# Shaping a minibinder against a SnoaL-like protein

A tryptophan sits on a strand of the target, a SnoaL-like domain-containing protein from Rhodothermales, among leucines, valines and nearby charged side chains. A 63-residue minibinder is modelled with two helices lying across this surface. All structures and changes in binding described here come from computation, not from measurement.

Target sequence: MPYRPDIETTLARFADAWNTDDPDRRWSLVHSCAAGEVTYLGPASPRPVEGQAALAAFLGLPDDEPSDEPPHVEIGPIDLLHDWVRAAWRRTAGEEARTGLLVARVDREHRLVEILHFVD

Starting binder: SLEGMTLEELFRAIAELFDRLIEMAERRRRNPTPENNEAFERALEEFEDAIREYIRQYREQSQ

The two are predicted to dock like this:
């Protein structure tokens, strides 16, 4: 059964993986927070991102619109129900801010299995 | 029906279905009758059906 503090930790690691400049740290974070067969569907990717390696590579891609200030992703608060989590998603870069929603399924080890990313 | 919906419509439906799922879960927690248990299970199934259809359409559109 999913447990809120473990799921919050998982999502914090996922946000950290978005935010780190270190590819080794990003891989370690993705490996710890996502299932081996994880799938990510989101607006910045025209195709589903499948697997931990692809997800780590995707999160490490440079922004389409580079900024002098590094982007920063925050995830939360969450609503947890059964195997599903819904989380607010925010990305800031300088004066720019984007908001959205993550809807994800987690497994019994509290790892992300399916991630649907919606951007406002 | 779900198959006739666009990805944008499915996204909005998923958000609404999650809100309904939270509501049905709270009703079941407060009053765990067979009727409320069944209502929660129906809400969960509807939500999961919408997710599956969204993923199906996303993959189809990506090809």
């Amino acid at each position: 059964m999913p447990y809120r503090p473990d799921i919050e930790t998982t999502l914090a690691r996922f946000a950290d993986a978005w935010n780190t400049d270190d590819p080794d740290r990003r891989w370690s974070l993705v490996h710890s927070c996502a299932a081996g067969e994880v799938t990510y569907l989101g607006p910045a990717s025209p195709r589903p991102v499948e697997g931990q390696a692809a997800l780590a590579a995707f999160l490490g891609l440079p922004d389409d619109e580079p900024s002098d200030e590094p982007p920063h992703v925050e995830i939360g608060p969450i609503d947890l129900l059964h195997d599903w989590v819904r989380a607010a998603w925010r990305r800031t870069a300088g004066e720019e801010a984007r908001t959205g929603l993550l809807v994800a399924r987690v497994d019994r080890e509290h790892r992300l299995v399916e991630i649907l990313h919606f951007v406002d | 029906s779900l198959e006739g919906m666009t990805l944008e419509e499915l996204f909005r439906a998923i958000a609404e279905l999650f809100d309904r799922l939270i509501e049905m879960a709270e009703r079941r927690r407060r009053n765990p009758t067979p009727e409320n248990n069944e209502a929660f299970e129906r809400a969960l199934e509807e939500f999961e059906d919408a997710i599956r259809e969204y993923i199906r359409q996303y993959r189809e559109q990506s090809q």

That tryptophan is the target's Trp84. The binder's first helix runs from target Phe118 toward Arg86 and Leu81. Its second passes over target Trp84, Leu116 and Leu41 to the loop bearing Arg47. Each round mutates the running best, which is initially the starting binder.

## Round 1: F11K

Does F11K undermine what the starting binder already does well? No, it is predicted to build on it, and it becomes the running best.

Lysine replaces phenylalanine in the first helix and still rests against target Phe118, which binder Ile14 now also touches. Lysine's flexible carbon chain may cover the ring while leaving its charged tip in water.

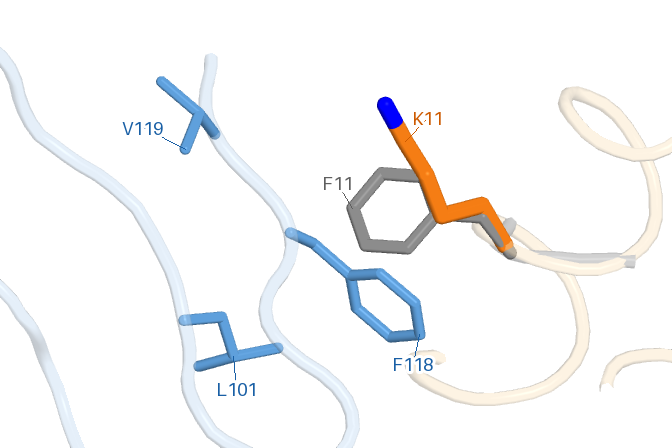
F11K near target Leu101, Phe118 and Val119, with the old side chain gray, the new one orange and target residues blue. These views use one predicted model apiece and draw its polar contacts as dashes; some don't hold up in repeat predictions, and the text doesn't count them.

## Round 2: R28N, L44Y and I51V

How does binding shift with R28N, L44Y and I51V? It is predicted to shift upward, and all three are carried forward.

In the second helix, Leu44 meets target His82, whereas the broader tyrosine also reaches Leu81 and Trp84. Binder Val51 keeps isoleucine's contacts with target Trp84 and Leu116, and position 28 stays clear of the target. The first helix loses some contacts with target Asp79, Leu81 and Trp84. No single mutation can take the credit.

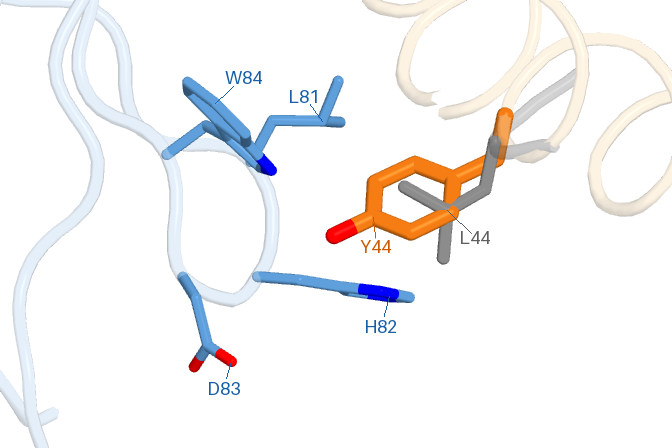
L44Y beside target Leu81, His82, Asp83 and Trp84.

## Round 3: Y44H

Is Y44H likely to harm binding? Yes, the prediction is weaker binding, so tyrosine stays.

Histidine loses tyrosine's contact with target Leu81 and only grazes His82, Asp83 and Trp84. A small polar ring probably covers this patch poorly. Binder Glu48 also ends up near the like charge of target Asp83.

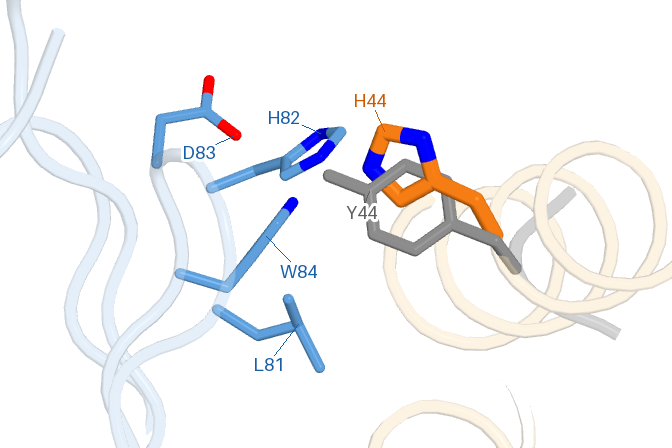
Y44H beside target Leu81, His82, Asp83 and Trp84.

## Round 4: I14W

What does I14W do to binding? Predicted binding becomes far weaker, and the mutation is dropped.

Ile14, in the first helix, lies against target Val103 and Phe118. Tryptophan keeps both and adds Leu116, but binder Phe47 loses target Val103 and binder Tyr54 loses target Leu41. The bulky ring seems to crowd its neighbours out of place.

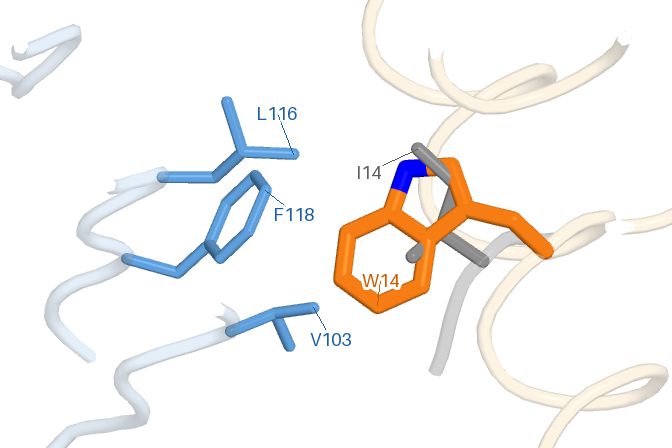
I14W among target Val103, Leu116 and Phe118.

## Round 5: F40N, Y58N and R59Q

Would swapping the running best for the F40N, Y58N and R59Q variant improve our hit? No, it is a predicted setback, and we set it aside.

All three lie in the second helix. Asn40 gives up phenylalanine's contacts with target Leu81 and His82. Asn58 keeps target Leu41 but loses Arg47, Pro48 and the hydrogen bonds to the Gly42 and Ser45 backbone. Neutral Gln59 cannot form arginine's salt bridge with target Glu50. Any of these losses could contribute.

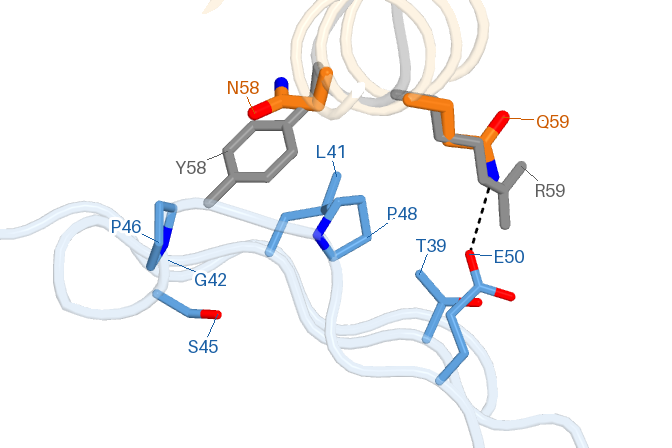
Y58N and R59Q near target Leu41, Gly42, Ser45, Pro48 and Glu50.

## Round 6: F47M

Can you tell whether F47M damages the interface? Binding is expected to hold, and without a gain the running best stays.

In the second helix, methionine keeps phenylalanine's contact with target Trp84 but lets go of Val103. Binder Phe18 picks up both of those target residues, which may compensate.

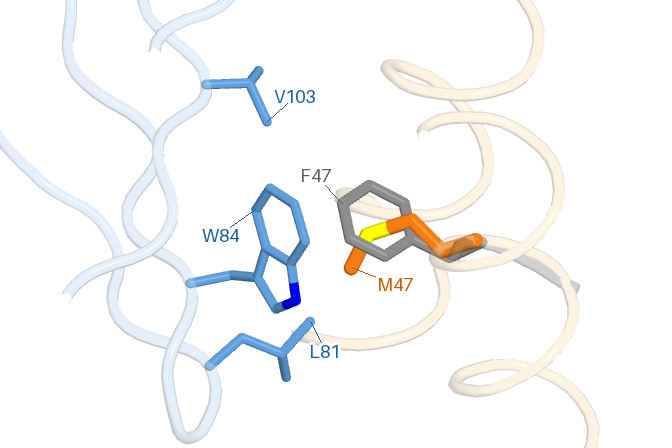
F47M near target Leu81, Trp84 and Val103.

## Round 7: K11M, F40Y and S62Q

Do K11M, F40Y and S62Q undermine what the running best does well? Yes, they are predicted to, and none is kept.

Binder Met11 still meets target Phe118, and Gln62, at the end of the second helix, still meets target Arg47. Binder Tyr40 keeps its contacts and adds a hydrogen bond to target His82. However, binder Glu48 comes near target Asp83, and binder Phe18 leaves target Leu81. The cause cannot be assigned to one mutation.

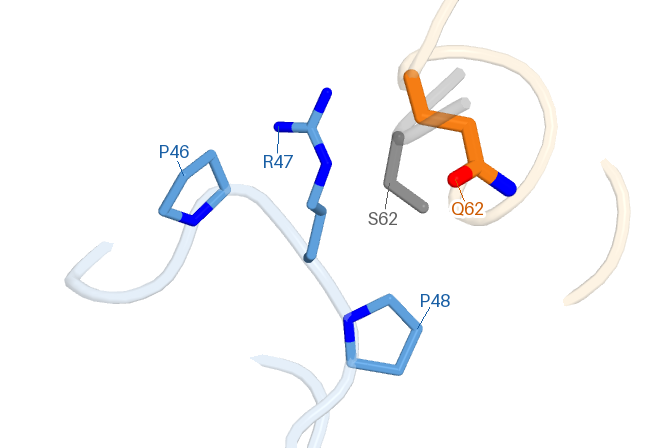
S62Q beside target Pro46, Arg47 and Pro48.

## Round 8: L21A, E38A and A43T

Does binding shift with L21A, E38A and A43T? No clear shift is predicted, so the running best stands.

Ala21, in the first helix, still touches target Leu81, and binder Phe47 now joins it, perhaps making up for the lost bulk. Positions 38 and 43 make no lasting target contact before or after. Binder Glu48 loses its hydrogen bond to target Trp84 without an evident net cost.

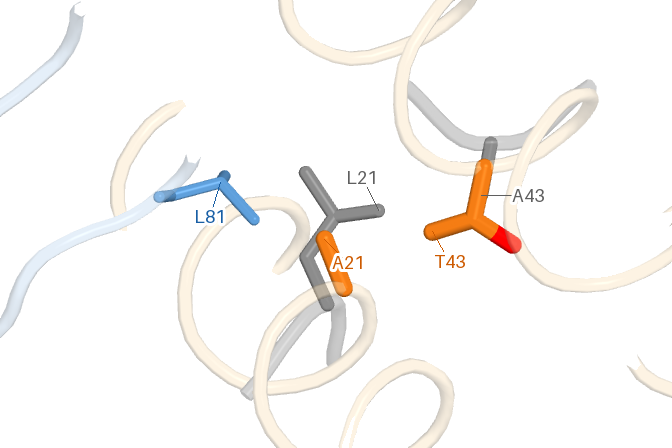
L21A and A43T with target Leu81.

## Round 9: Y44L

Is Y44L likely to be harmful? No, it is predicted to be neutral, and tyrosine is retained.

The restored leucine touches target His82 but not Leu81 or Trp84. Binder Ile22 and Glu48 gain contact with target Asp79 and Trp84, respectively. Tyrosine alone therefore seems not to explain round 2. Since histidine fares worse, a substantial nonpolar surface may be what this position needs.

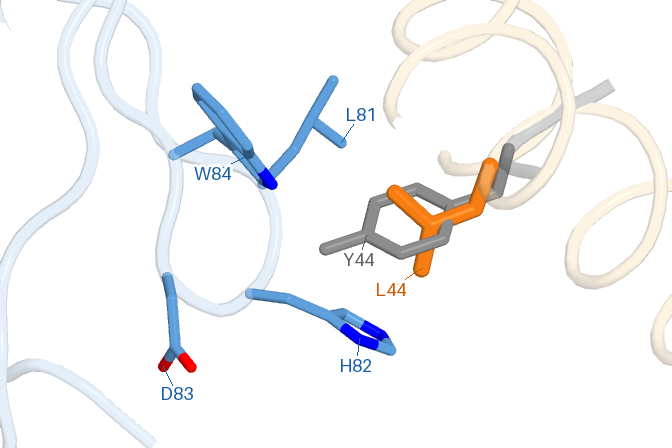
Y44L beside target Leu81, His82, Asp83 and Trp84.

## Round 10: E48D

What consequence does E48D have? Modelled binding becomes weaker, so glutamate stays.

Glu48, in the second helix, accepts a hydrogen bond from target Trp84. Aspartate is one carbon shorter and hardly reaches the ring, and binder Tyr44 also loses target Leu81. The likely problem is holding a charge here without making a useful contact.

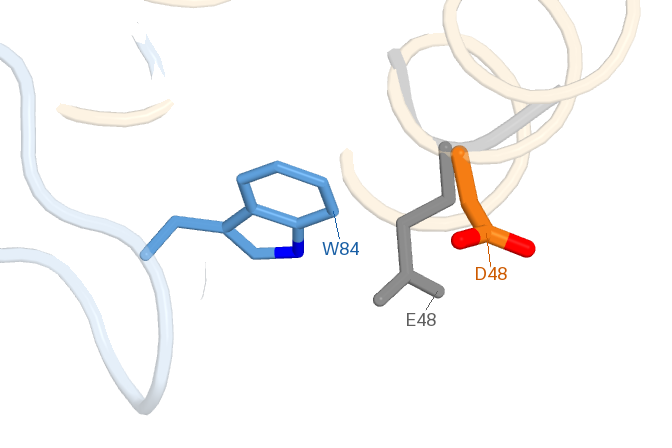
E48D beside target Trp84.

## Round 11: K11R, I22F and F47K

Would the K11R, I22F and F47K variant improve our hit? No, it is predicted to be a lateral change and is not adopted.

Binder Arg11 meets target Phe118 as lysine does. In the first helix, Phe22 settles against target Asp79, Leu80, Leu81 and Arg86, which isoleucine only brushes. Binder Lys47 nearly leaves the target, and binder Phe18 moves from target Asp79, Val85 and Arg86 to Trp84 and Val103. Gains and losses may cancel.

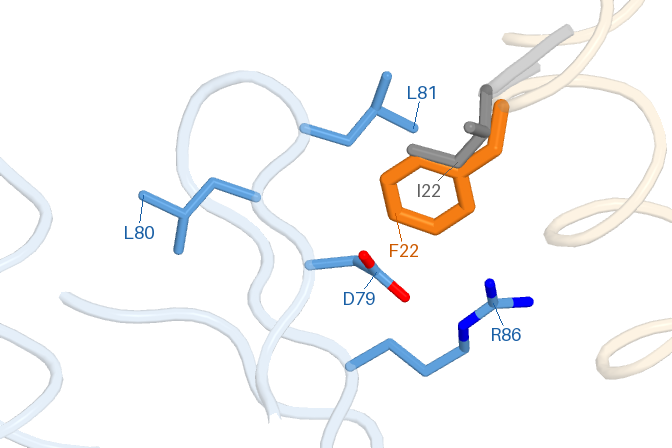
I22F against target Asp79, Leu80, Leu81 and Arg86.

## Round 12: L21E

Does L21E damage the interface? Yes, predicted binding suffers greatly, and leucine stays.

Glutamate still touches target Leu81, so lost contact does not explain the result. More plausibly, its carboxylate is partly shielded from water beside a greasy side chain that cannot pair with the charge.

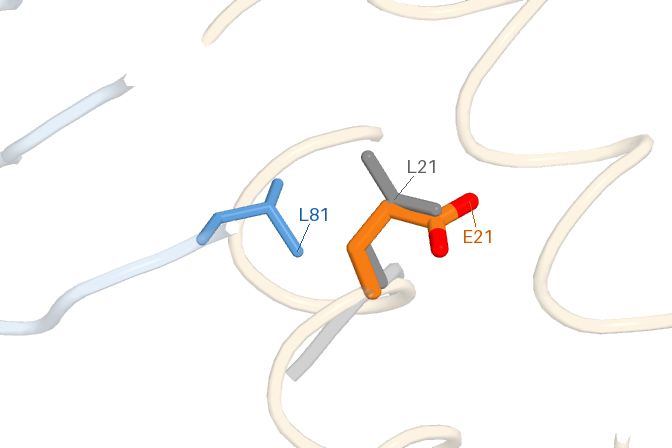
L21E against target Leu81.

## Round 13: A15L

Does A15L undermine the running best? No, it is predicted to build on it, and this variant becomes the new running best.

Ala15, in the first helix, only skims target Arg86 and Leu101. Leucine reaches far enough to rest on target Leu101 and Phe118. It probably fills a hydrophobic gap, outweighing binder Phe47's lost contact with target Val103.

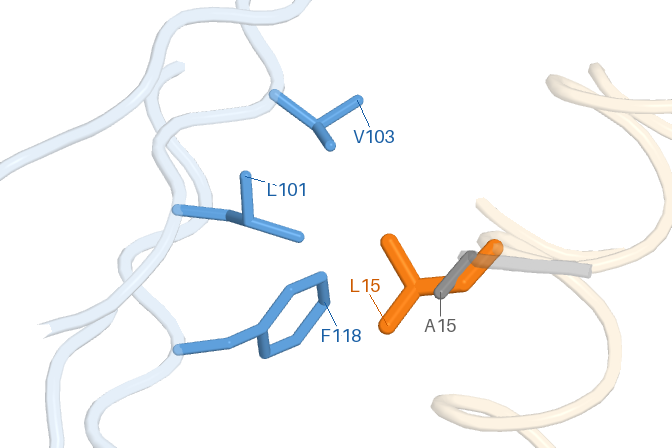
A15L near target Leu101, Val103 and Phe118.

## Round 14: F18M, L21A and E53Q

How does binding shift with F18M, L21A and E53Q? It stays about level in the prediction, and none is carried forward.

In the first helix, methionine keeps Phe18's contacts with target Leu81, Val85 and Arg86, trading Asp79 for Trp84 and Val103. A flexible nonpolar chain appears able to stand in for the ring. Binder Ala21 still meets target Leu81, and position 53 remains off the interface.

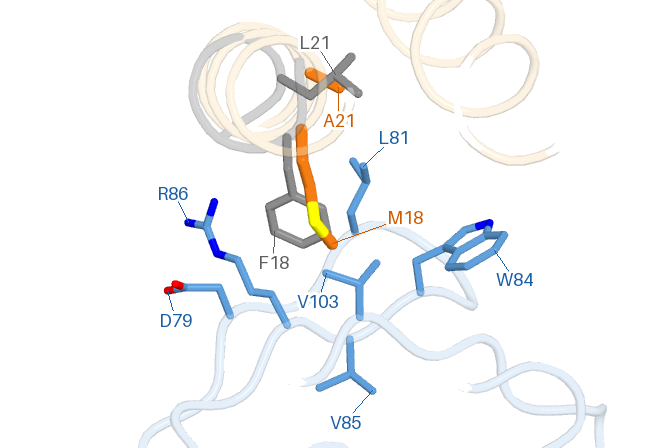
F18M and L21A near target Asp79, Leu81, Trp84, Val85, Arg86 and Val103.

## Round 15: E48L, R52A and Y58F

Are E48L, R52A and Y58F likely to harm binding? No, together they are predicted to be neutral, and the running best is unchanged.

Binder Leu48 replaces the hydrogen bond to target Trp84 with nonpolar contact, which may serve equally well. Binder Phe58 loses the backbone hydrogen bonds but lies against target Leu41, Gly42, Arg47 and Pro48. Position 52 has no persistent target contact either way.

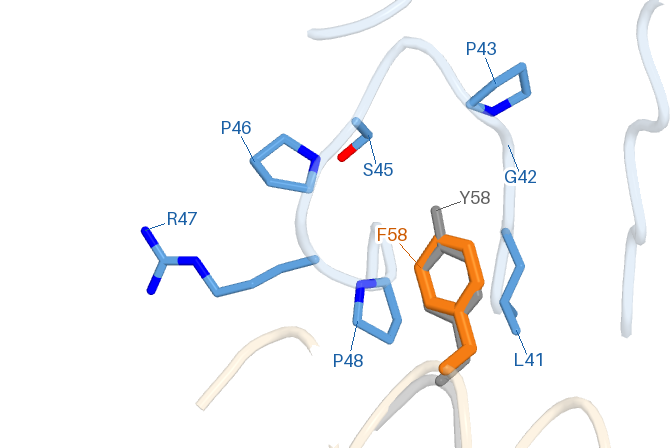
Y58F beside target Leu41, Gly42, Ser45, Arg47 and Pro48.

## Round 16: Y58F

What consequence does Y58F have alone? Computed binding is essentially unchanged, so tyrosine remains.

Removing the hydroxyl ends the hydrogen bonds to the backbone of target Gly42 and Ser45, while the ring stays against Leu41, Arg47 and Pro48. This suggests that the ring matters more than the hydroxyl, consistent with the decline in round 5, where the ring is among the losses.

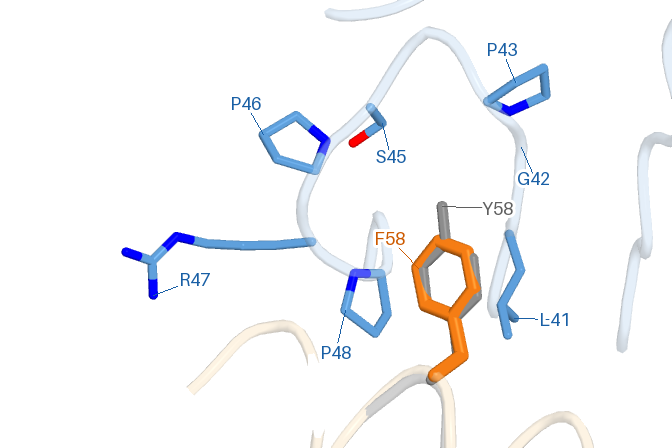
Y58F beside target Leu41, Gly42, Ser45, Arg47 and Pro48.

## Round 17: L21A

Would L21A alone improve our hit? No, the prediction is a sideways move, and leucine is kept.

Alanine still meets target Leu81, and binder Phe47 gains target Leu81 and Val103. Set beside round 12, this suggests that position 21 tolerates a loss of size much better than a negative charge.

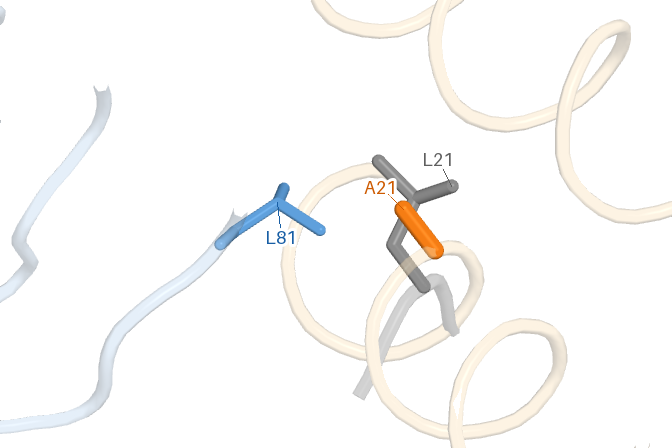
L21A against target Leu81.

## Round 18: K11W

Can you tell whether K11W damages the interface? Yes, binding is expected to suffer, so lysine stays.

Tryptophan touches target Phe118, but binder Leu15 loses its own contact there, and binder Arg59 loses target Pro48. As with the original phenylalanine, a bulky ring may fit this spot less easily than lysine's slender chain.

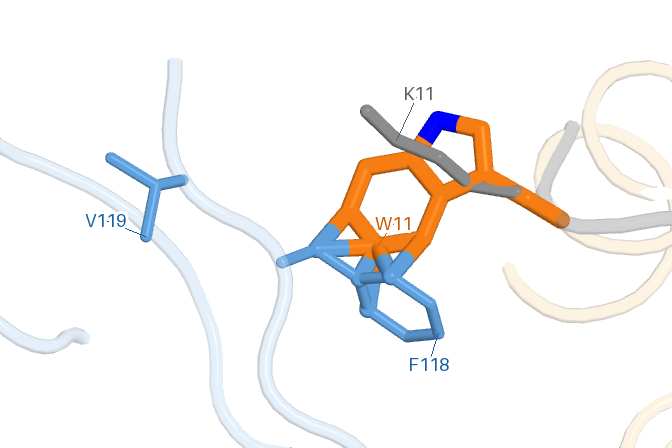
K11W beside target Phe118 and Val119.

## What this target wants from a binder

The best design overall comes from round 13 and carries F11K, A15L, R28N, L44Y and I51V. It is predicted to bind far better than the start, with a confidently modelled interface.

Final binder: SLEGMTLEELKRAILELFDRLIEMAERNRRNPTPENNEAFERAYEEFEDAVREYIRQYREQSQ

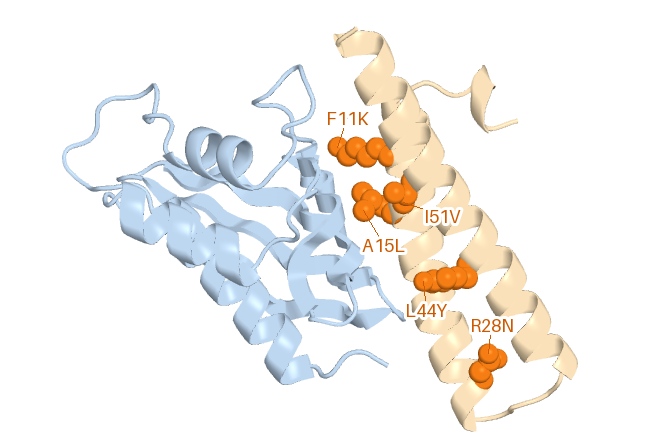
The final complex, with the target pale blue, the binder pale orange and side chains that differ from the start shown as orange spheres.

On the binder's first helix, the predictions favor lysine at 11 against target Phe118 and leucine at 15 against target Leu101 and Phe118. Position 21 suits a nonpolar residue, leucine or alanine, beside target Leu81. Binder Phe18 spans target Asp79, Leu81, Val85 and Arg86, though methionine appears acceptable. Binder Asp19 forms a salt bridge with target Arg86 but is never varied.

On the second helix, the predictions favor tyrosine or leucine at 44 near target His82, and phenylalanine or methionine at 47 against target Trp84. Position 48 seems to need enough reach to engage that tryptophan, and position 58 is well served by tyrosine or phenylalanine against the target's Arg47 loop. Binder Val51, Tyr54 and Ile55 together cover target Leu116 and Leu41. Binder Phe40 and Arg59, which meet target His82 and Glu50 respectively, are prudent to keep, although they are only changed in combinations.

The predictions most strongly disfavor tryptophan at binder position 14 and glutamate at 21. They also argue against bulky rings at 11, histidine at 44 and aspartate at 48. Overall, they favor nonpolar side chains sized to the space available, with charges left in water or given a partner.